Student: How does a nanobody grip a surface where greasy side chains lie among charged ones, which are costly to take out of water? The target is subunit 2 of molybdopterin (MPT) converting factor from Thermoplasmatales.

Target sequence: MIEFTNDKINKDKIIDSLRSGMAGAIVTFSGTVRSFDETSDNIRALYYEAYIDMAESIIRGIIDDAKSRYNIIDASVSQRLGIIPVGDESIYIAVSAPHRNDAFDACRFIIDRIKTEPPIWKKEIYNDSELWKSDFK

Starting nanobody: QVQLQESGGGLVQAGGSLRLSCAASGFVESINIMGWYRQAPGKEREFVAAIVRGGYTYYADSVKGRFTISRDNAKNTVYLQMNSLKPEDTAVYYCAAAIPSSSYGIIYWGQGTQVTVSS

Backbone model:
Amino acid sequence: MIEFTNDKINKDKIIDSLRSGMAGAIVTFSGTVRSFDETSDNIRALYYEAYIDMAESIIRGIIDDAKSRYNIIDASVSQRLGIIPVGDESIYIAVSAPHRNDAFDACRFIIDRIKTEPPIWKKEIYNDSELWKSDFK
Amino acid sequence: QVQLQESGGGLVQAGGSLRLSCAASGFVESINIMGWYRQAPGKEREFVAAIVRGGYTYYADSVKGRFTISRDNAKNTVYLQMNSLKPEDTAVYYCAAAIPSSSYGIIYWGQGTQVTVSS
């Protein structure tokens, strides 16, 4: 499943969708919004946007490539869009596999590619009231 | 500023082939993704294919196995080789280029080239 949502990510729904009698492992990755990065320490939120149909097709291709490389059953990616406050998830990835090594390796492979390939962009929103106000239009 | 110019469209019989080209010019160093969309009369514009800077290629399910996207490393030009064409492939094909941004995304569109597949 590939999802783009403006709402909080429903992690329980995602994990339930991956349940299988053949799964010996489910590995998940939660990308959470930090109050800092390499250039700033006053981040209040991130604003995410995407070209959804291109991004979905690229992420589907990344999942298909993961399936060709690793013995996995299924993978799910949920990307939150819009304003995401510090502490909330911006992305959630879940991978089911018969064995844990494949689940870990595929989850790492998927997130590493998602960070660089699809047209998903973010903007930082700061505690500085001047920038914060202008960015929430 | 980025300008995109498509070429190679035309009329072809079902089962035939066409090759589309898209040349990018202007401020091209920031382009991360190049690709193709299409729009049939009365329908929304839909994704066809993309190639990312690292060379990975991606396709819509409706064209997978029949279309191939490629890039000329030296010329900022992408190609769409369209084989086994069907009447449902009839559309205006648009080149797209996407630029990653720390603040927001930018996408550029070409003017479009008509592809018509007769039965």

Tutor: It has to cover the nonpolar parts while leaving the charges a partner or access to water. All effects on binding here come from structure prediction, not from experiments. Numbering runs sequentially along each chain, without an antibody scheme.

Student: What does Y56N, in the binder's CDR2, do?

Tutor: Computed binding goes up sharply. Tyr56 lies against the target's Arg113 and Glu117, whereas Asn56 hydrogen-bonds to Glu117. A small amide probably suits this charged spot better than a ring. Elsewhere, binder Ile33 gains contact with target Pro118, and binder Ile99 loses a backbone hydrogen bond to target Trp121. This mutant becomes the running best.

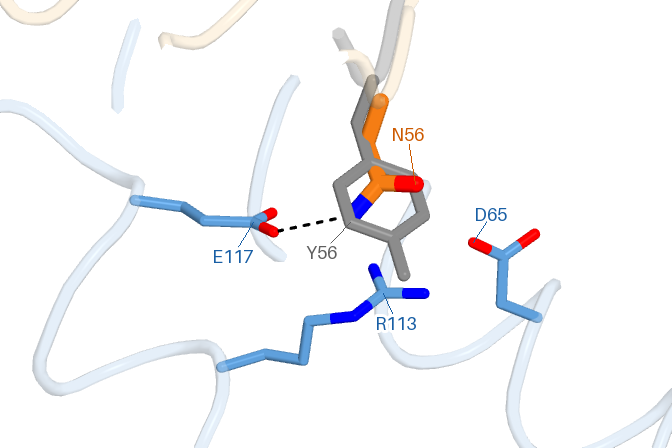
Y56N beside target Asp65, Arg113 and Glu117, with the old side chain gray, the new one orange and target residues blue. These views use one predicted model apiece and draw its polar contacts as dashes; only those that persist from model to model count as bonds in the text.

Student: And N56R/Y58I, in the same loop?

Tutor: That mutant is far less likely to bind, by the model. In the running best, binder Tyr58 rests on the target's helix at Ile58, Gly61 and Ile62, touches Glu117, and hydrogen-bonds to both Arg113 and Glu117. The mutant gives up that tyrosine and the Asn56 amide together. It has no reliable predicted placement, so its contacts are unknown and the blame cannot be divided.

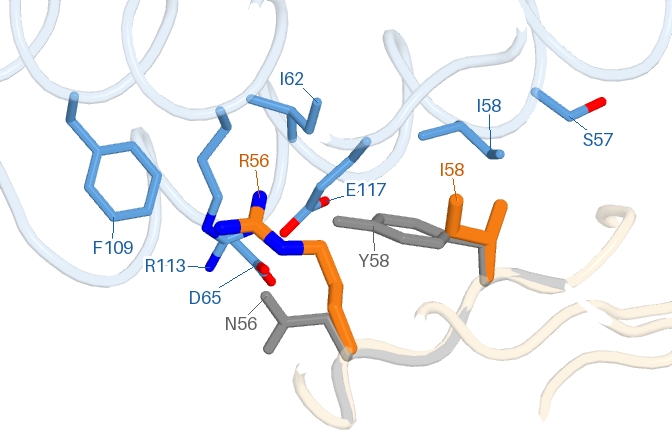
N56R/Y58I laid onto the earlier pose, near target Ile58, Ile62, Arg113 and Glu117.

Student: What about S101A/G105M in CDR3?

Tutor: Computed binding drops steeply. Ala101 loses serine's faint contact with target Trp121. Met105 reaches target Pro119 and Trp121, and binder Tyr104 also settles on Trp121, but Gly105's backbone hydrogen bond to target Glu49 disappears, as does binder Ile33's contact with Pro118. The added nonpolar contact apparently fails to compensate.

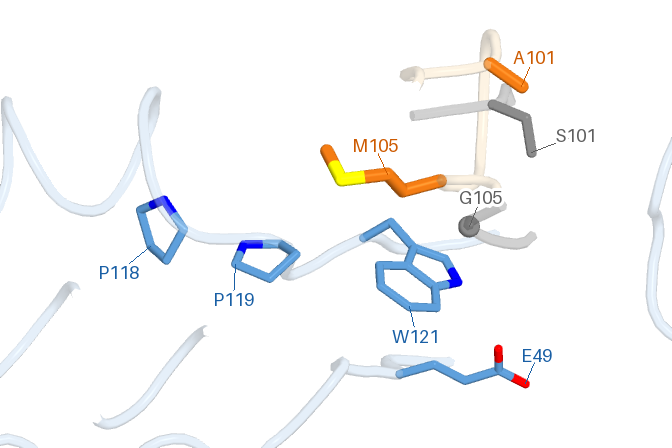
S101A/G105M with target Glu49, Pro118, Pro119 and Trp121.

Student: How does G105M fare alone?

Tutor: Computed binding goes down, though less than for the pair. Methionine again lies on target Pro119 and Trp121, and the same contacts with Glu49 and Pro118 are lost. So this substitution is unfavorable by itself, and S101A seems to add to the cost when it accompanies it.

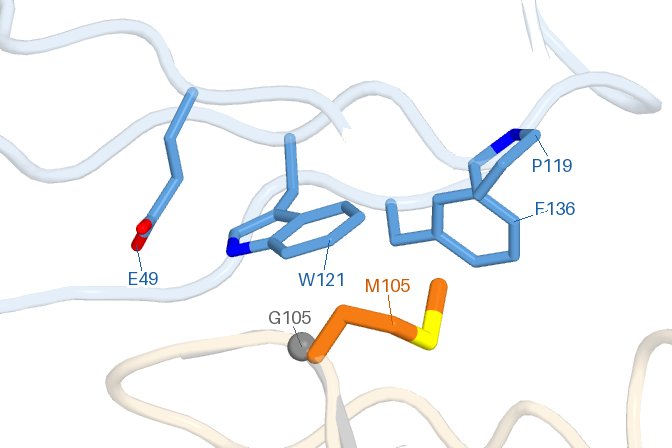
G105M with target Glu49, Pro119, Trp121 and Phe136.

Student: And a smaller side chain there, G105A?

Tutor: By the model, it too is less likely to bind. Alanine keeps the backbone bond to target Glu49 and adds contact with Trp121, so the contacts don't explain the decline. Perhaps the loop needs a backbone shape that glycine adopts most easily.

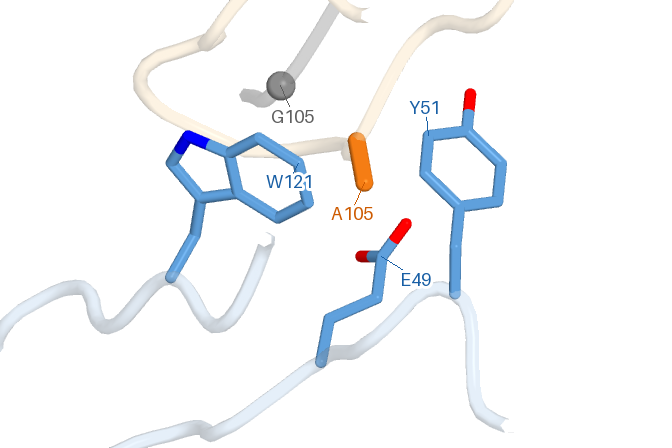
G105A with target Glu49, Tyr51 and Trp121.

Student: Back in CDR2, what happens with Y58E?

Tutor: Computed binding falls a long way, and the model cannot settle on a complex. Glutamate could in principle pair with target Arg113, but it removes the ring that covers the helix and would bring negative charge near Glu117. Either could be responsible.

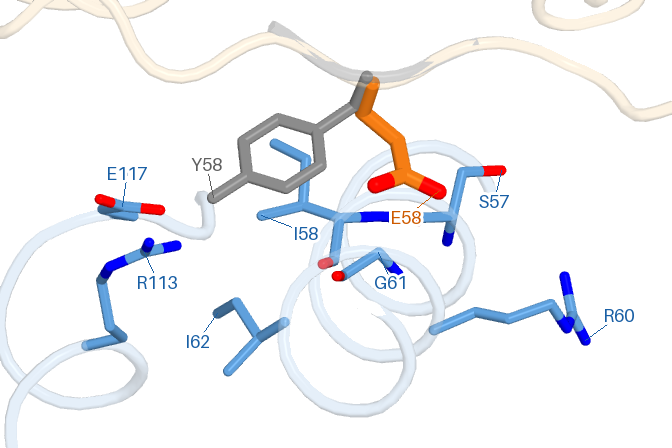
Y58E laid onto the earlier pose, near target Ile58, Gly61, Arg113 and Glu117.

Student: What if the position stays aromatic, with Y58W?

Tutor: The mutant is much less likely to bind, by the model, again without a trustworthy pose. Tryptophan is bulkier and lacks the hydroxyl that can both donate and accept hydrogen bonds beside target Arg113 and Glu117. Aromatic character alone appears insufficient.

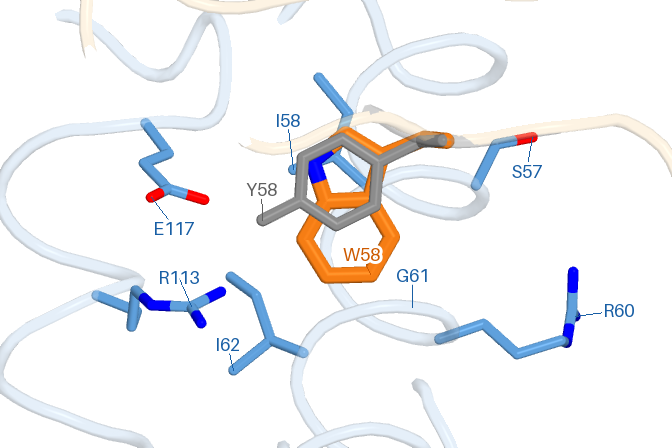
Y58W laid onto the earlier pose, near target Ile58, Ile62, Arg113 and Glu117.

Student: What does P100L do in CDR3?

Tutor: It raises computed binding. Pro100 only grazes target Trp121, while leucine sits against both Pro119 and Trp121. Those rings offer a nonpolar surface, which a longer hydrophobic side chain plausibly covers better. The running best now carries Y56N/P100L.

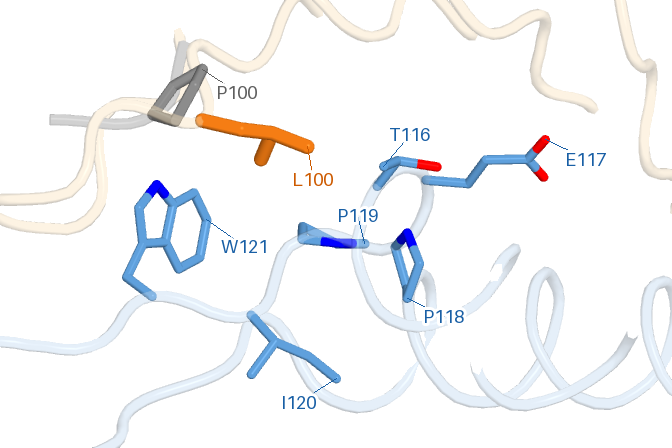
P100L with target Pro118, Pro119, Ile120 and Trp121.

Student: And I106Q, further along that loop?

Tutor: Computed binding is essentially unchanged. Ile106 has no consistent contact with the target, and glutamine merely brushes its Trp121. A position so little involved can presumably tolerate a polar replacement. The running best keeps isoleucine.

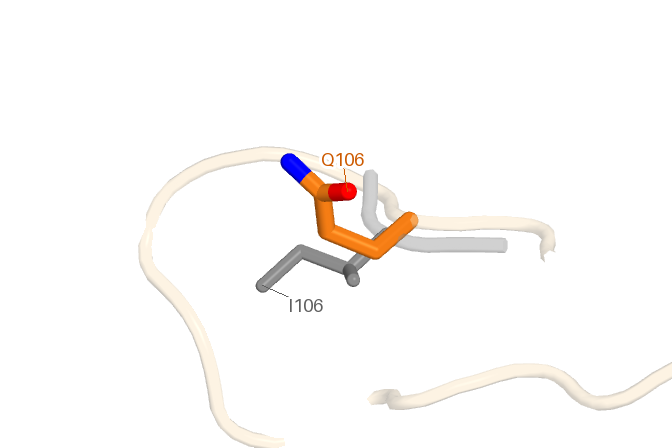
I106Q, with no target residue close enough to be drawn.

Student: How about Y58R?

Tutor: Computed binding plunges, and no dependable pose emerges. Arginine might pair with target Glu117, but it would also approach the like-charged Arg113, and its flexible chain is probably a poor replacement for a ring lying on the helix.

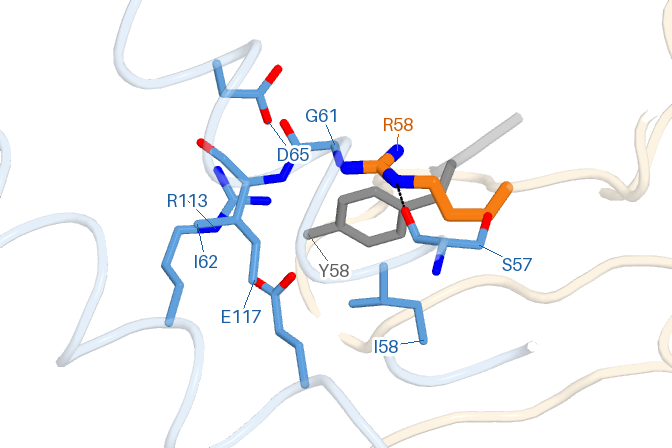
Y58R laid onto the earlier pose, near target Ile58, Asp65, Arg113 and Glu117.

Student: What comes of I99G/I107R, on either side of CDR3?

Tutor: This mutant is far less likely to bind, by the model. Arg107 keeps isoleucine's contact with target Tyr51, adds Trp121 and forms a salt bridge with Glu49. Gly99 skims Trp121, where Ile99 has no stable contact. But the whole nanobody shifts. Its Asn32 gains a hydrogen bond to the backbone of target Thr116, and its Phe47 and Ala50 meet target Asp53 and Met54, respectively. Meanwhile, binder Tyr58 leaves target Ile62, binder Leu100 leaves target Pro119, and binder Lys64 loses its salt bridge with target Asp64. The new contacts seem not to repay that disruption, though neither substitution can be singled out.

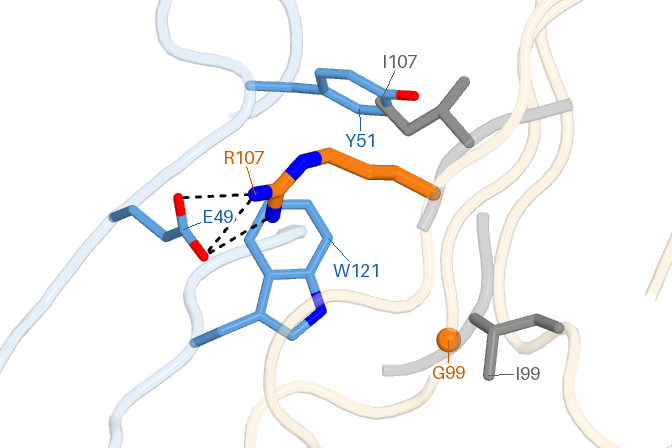
I99G/I107R with target Glu49, Tyr51 and Trp121.

Student: And Y104N/G105N?

Tutor: Computed binding goes down. In the running best, both of these CDR3 residues touch target Trp121 only lightly. Asn104 loses that touch, while Asn105 lies against target Glu49 and Trp121 and hydrogen-bonds to Glu49. The decline fits a preference for glycine at 105, although the lost tyrosine may matter too.

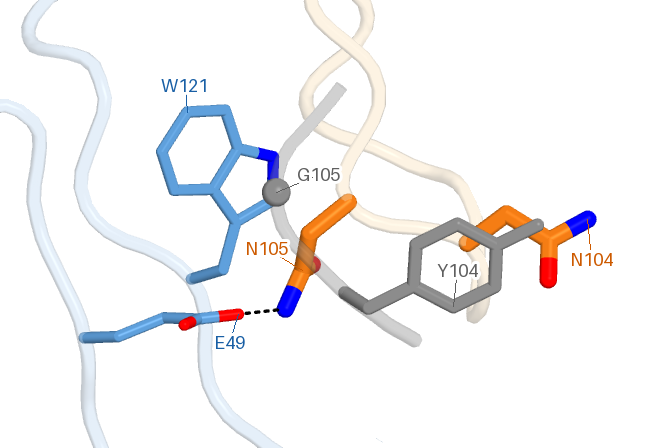
Y104N/G105N with target Glu49 and Trp121.

Student: What about putting rings into CDR3 with S103W/I106Y?

Tutor: The model rates it less likely to bind. Ser103 is at the fringe of target Lys122 and Lys123, and Trp103 makes fuller contact with Lys123. Tyr106 just reaches target Tyr51, where isoleucine has no lasting partner. These contacts don't account for the drop, and the two substitutions aren't separated.

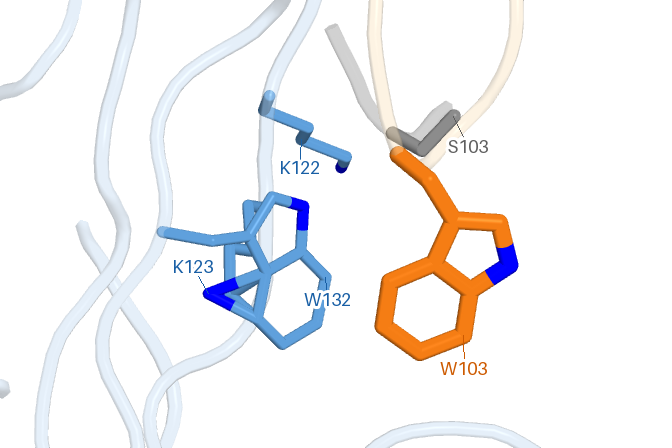
S103W with target Lys122, Lys123 and Trp132.

Student: What does N56G do in CDR2?

Tutor: It lowers computed binding. The hydrogen bond from Asn56 to target Glu117 goes, and glycine makes no stable contact in its place. This suggests that asparagine contributes through its amide, beyond simply being smaller than tyrosine.

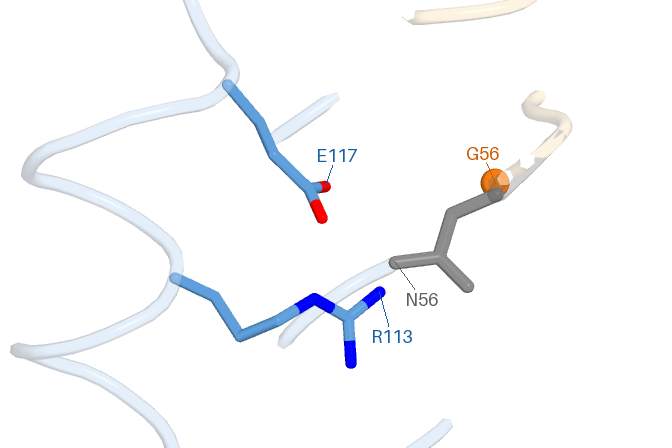
N56G with target Arg113 and Glu117.

Student: And L100F/S101G in CDR3?

Tutor: This mutant is more likely to bind, by the model. Phe100 keeps leucine's contacts with target Pro119 and Trp121 and extends to Pro118, while Gly101, like serine, only grazes Trp121. Aromatic rings stack well against prolines, which may explain the gain, but glycine could also help the loop adjust. Both substitutions join the running best.

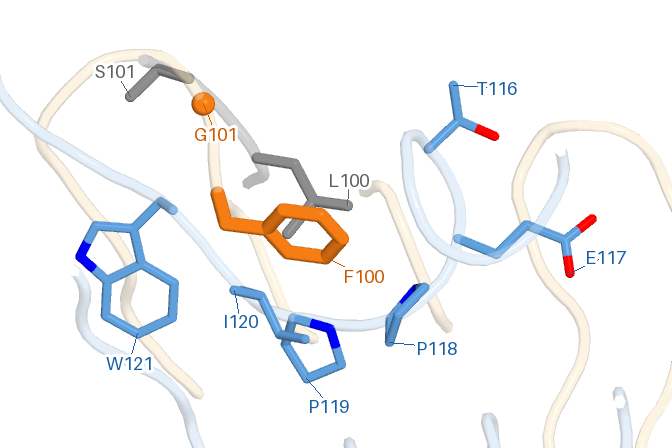
L100F/S101G with target Pro118, Pro119 and Trp121.

Student: How does Y58L fare?

Tutor: Computed binding goes down heavily, and the model finds no convincing placement. Leucine is hydrophobic enough for the target's Ile58 and Ile62, but it has neither tyrosine's flat face nor a group that can hydrogen-bond to Arg113 and Glu117. The site seems to need that combination.

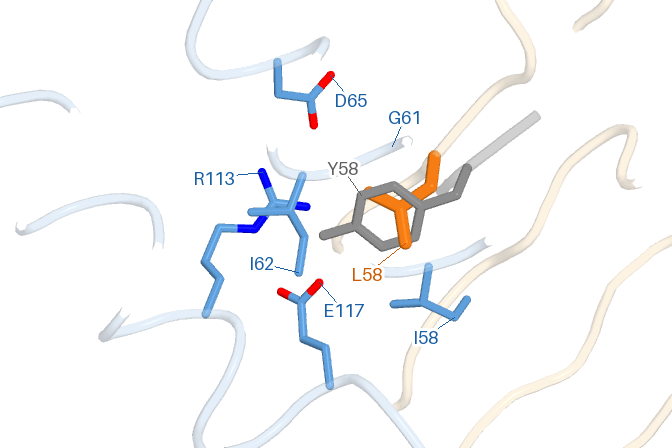
Y58L laid onto the earlier pose, near target Ile58, Ile62, Arg113 and Glu117.

Student: Which design is best overall?

Tutor: The one carrying Y56N/P100F/S101G relative to the start. By the model, it is far more likely to bind than the starting nanobody, and its interface is predicted with confidence.

Final sequence: QVQLQESGGGLVQAGGSLRLSCAASGFVESINIMGWYRQAPGKEREFVAAIVRGGNTYYADSVKGRFTISRDNAKNTVYLQMNSLKPEDTAVYYCAAAIFGSSYGIIYWGQGTQVTVSS

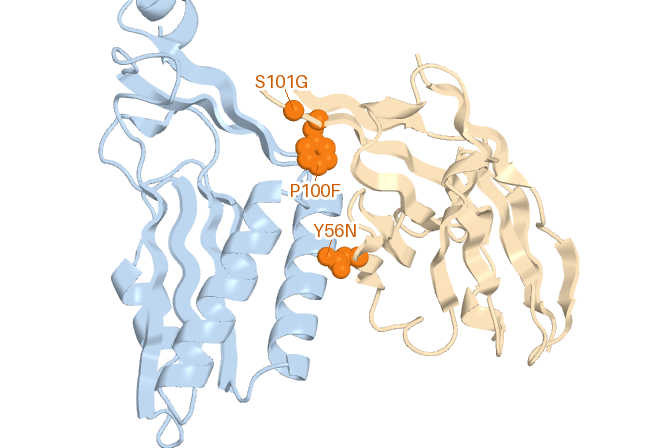
The whole final complex, with the target pale blue, the binder pale orange and side chains that differ from the start as orange spheres.

Student: So what does this target want from a binder?

Tutor: The predictions favor tyrosine at binder position 58 most clearly, with its ring on the target's helix and hydrogen bonds to Arg113 and Glu117. Glutamate, tryptophan, arginine and leucine all do far worse there. Nearby, they favor a small hydrogen-bonding side chain, Asn56, facing target Glu117. In CDR3, they favor a large nonpolar residue at 100 over target Pro118, Pro119 and Trp121, with Phe100 alongside Gly101 the best combination tried.

Around these positions, binder Ile33, Tyr37 and Ile107 gather on target Met54, Phe47 meets target Ser57, and Val52 meets target Glu117. Binder Lys64 pairs with target Asp64, although binder Asp61 puts a like charge close by. None of these supporting residues is varied alone, so their importance is less certain.

The predictions argue against replacing binder Tyr58 or Gly105, and against changes that shift the pose and loosen the contacts at 58 and 100. They also warn against adding contacts for their own sake, since several mutants gain new ones while computed binding goes down.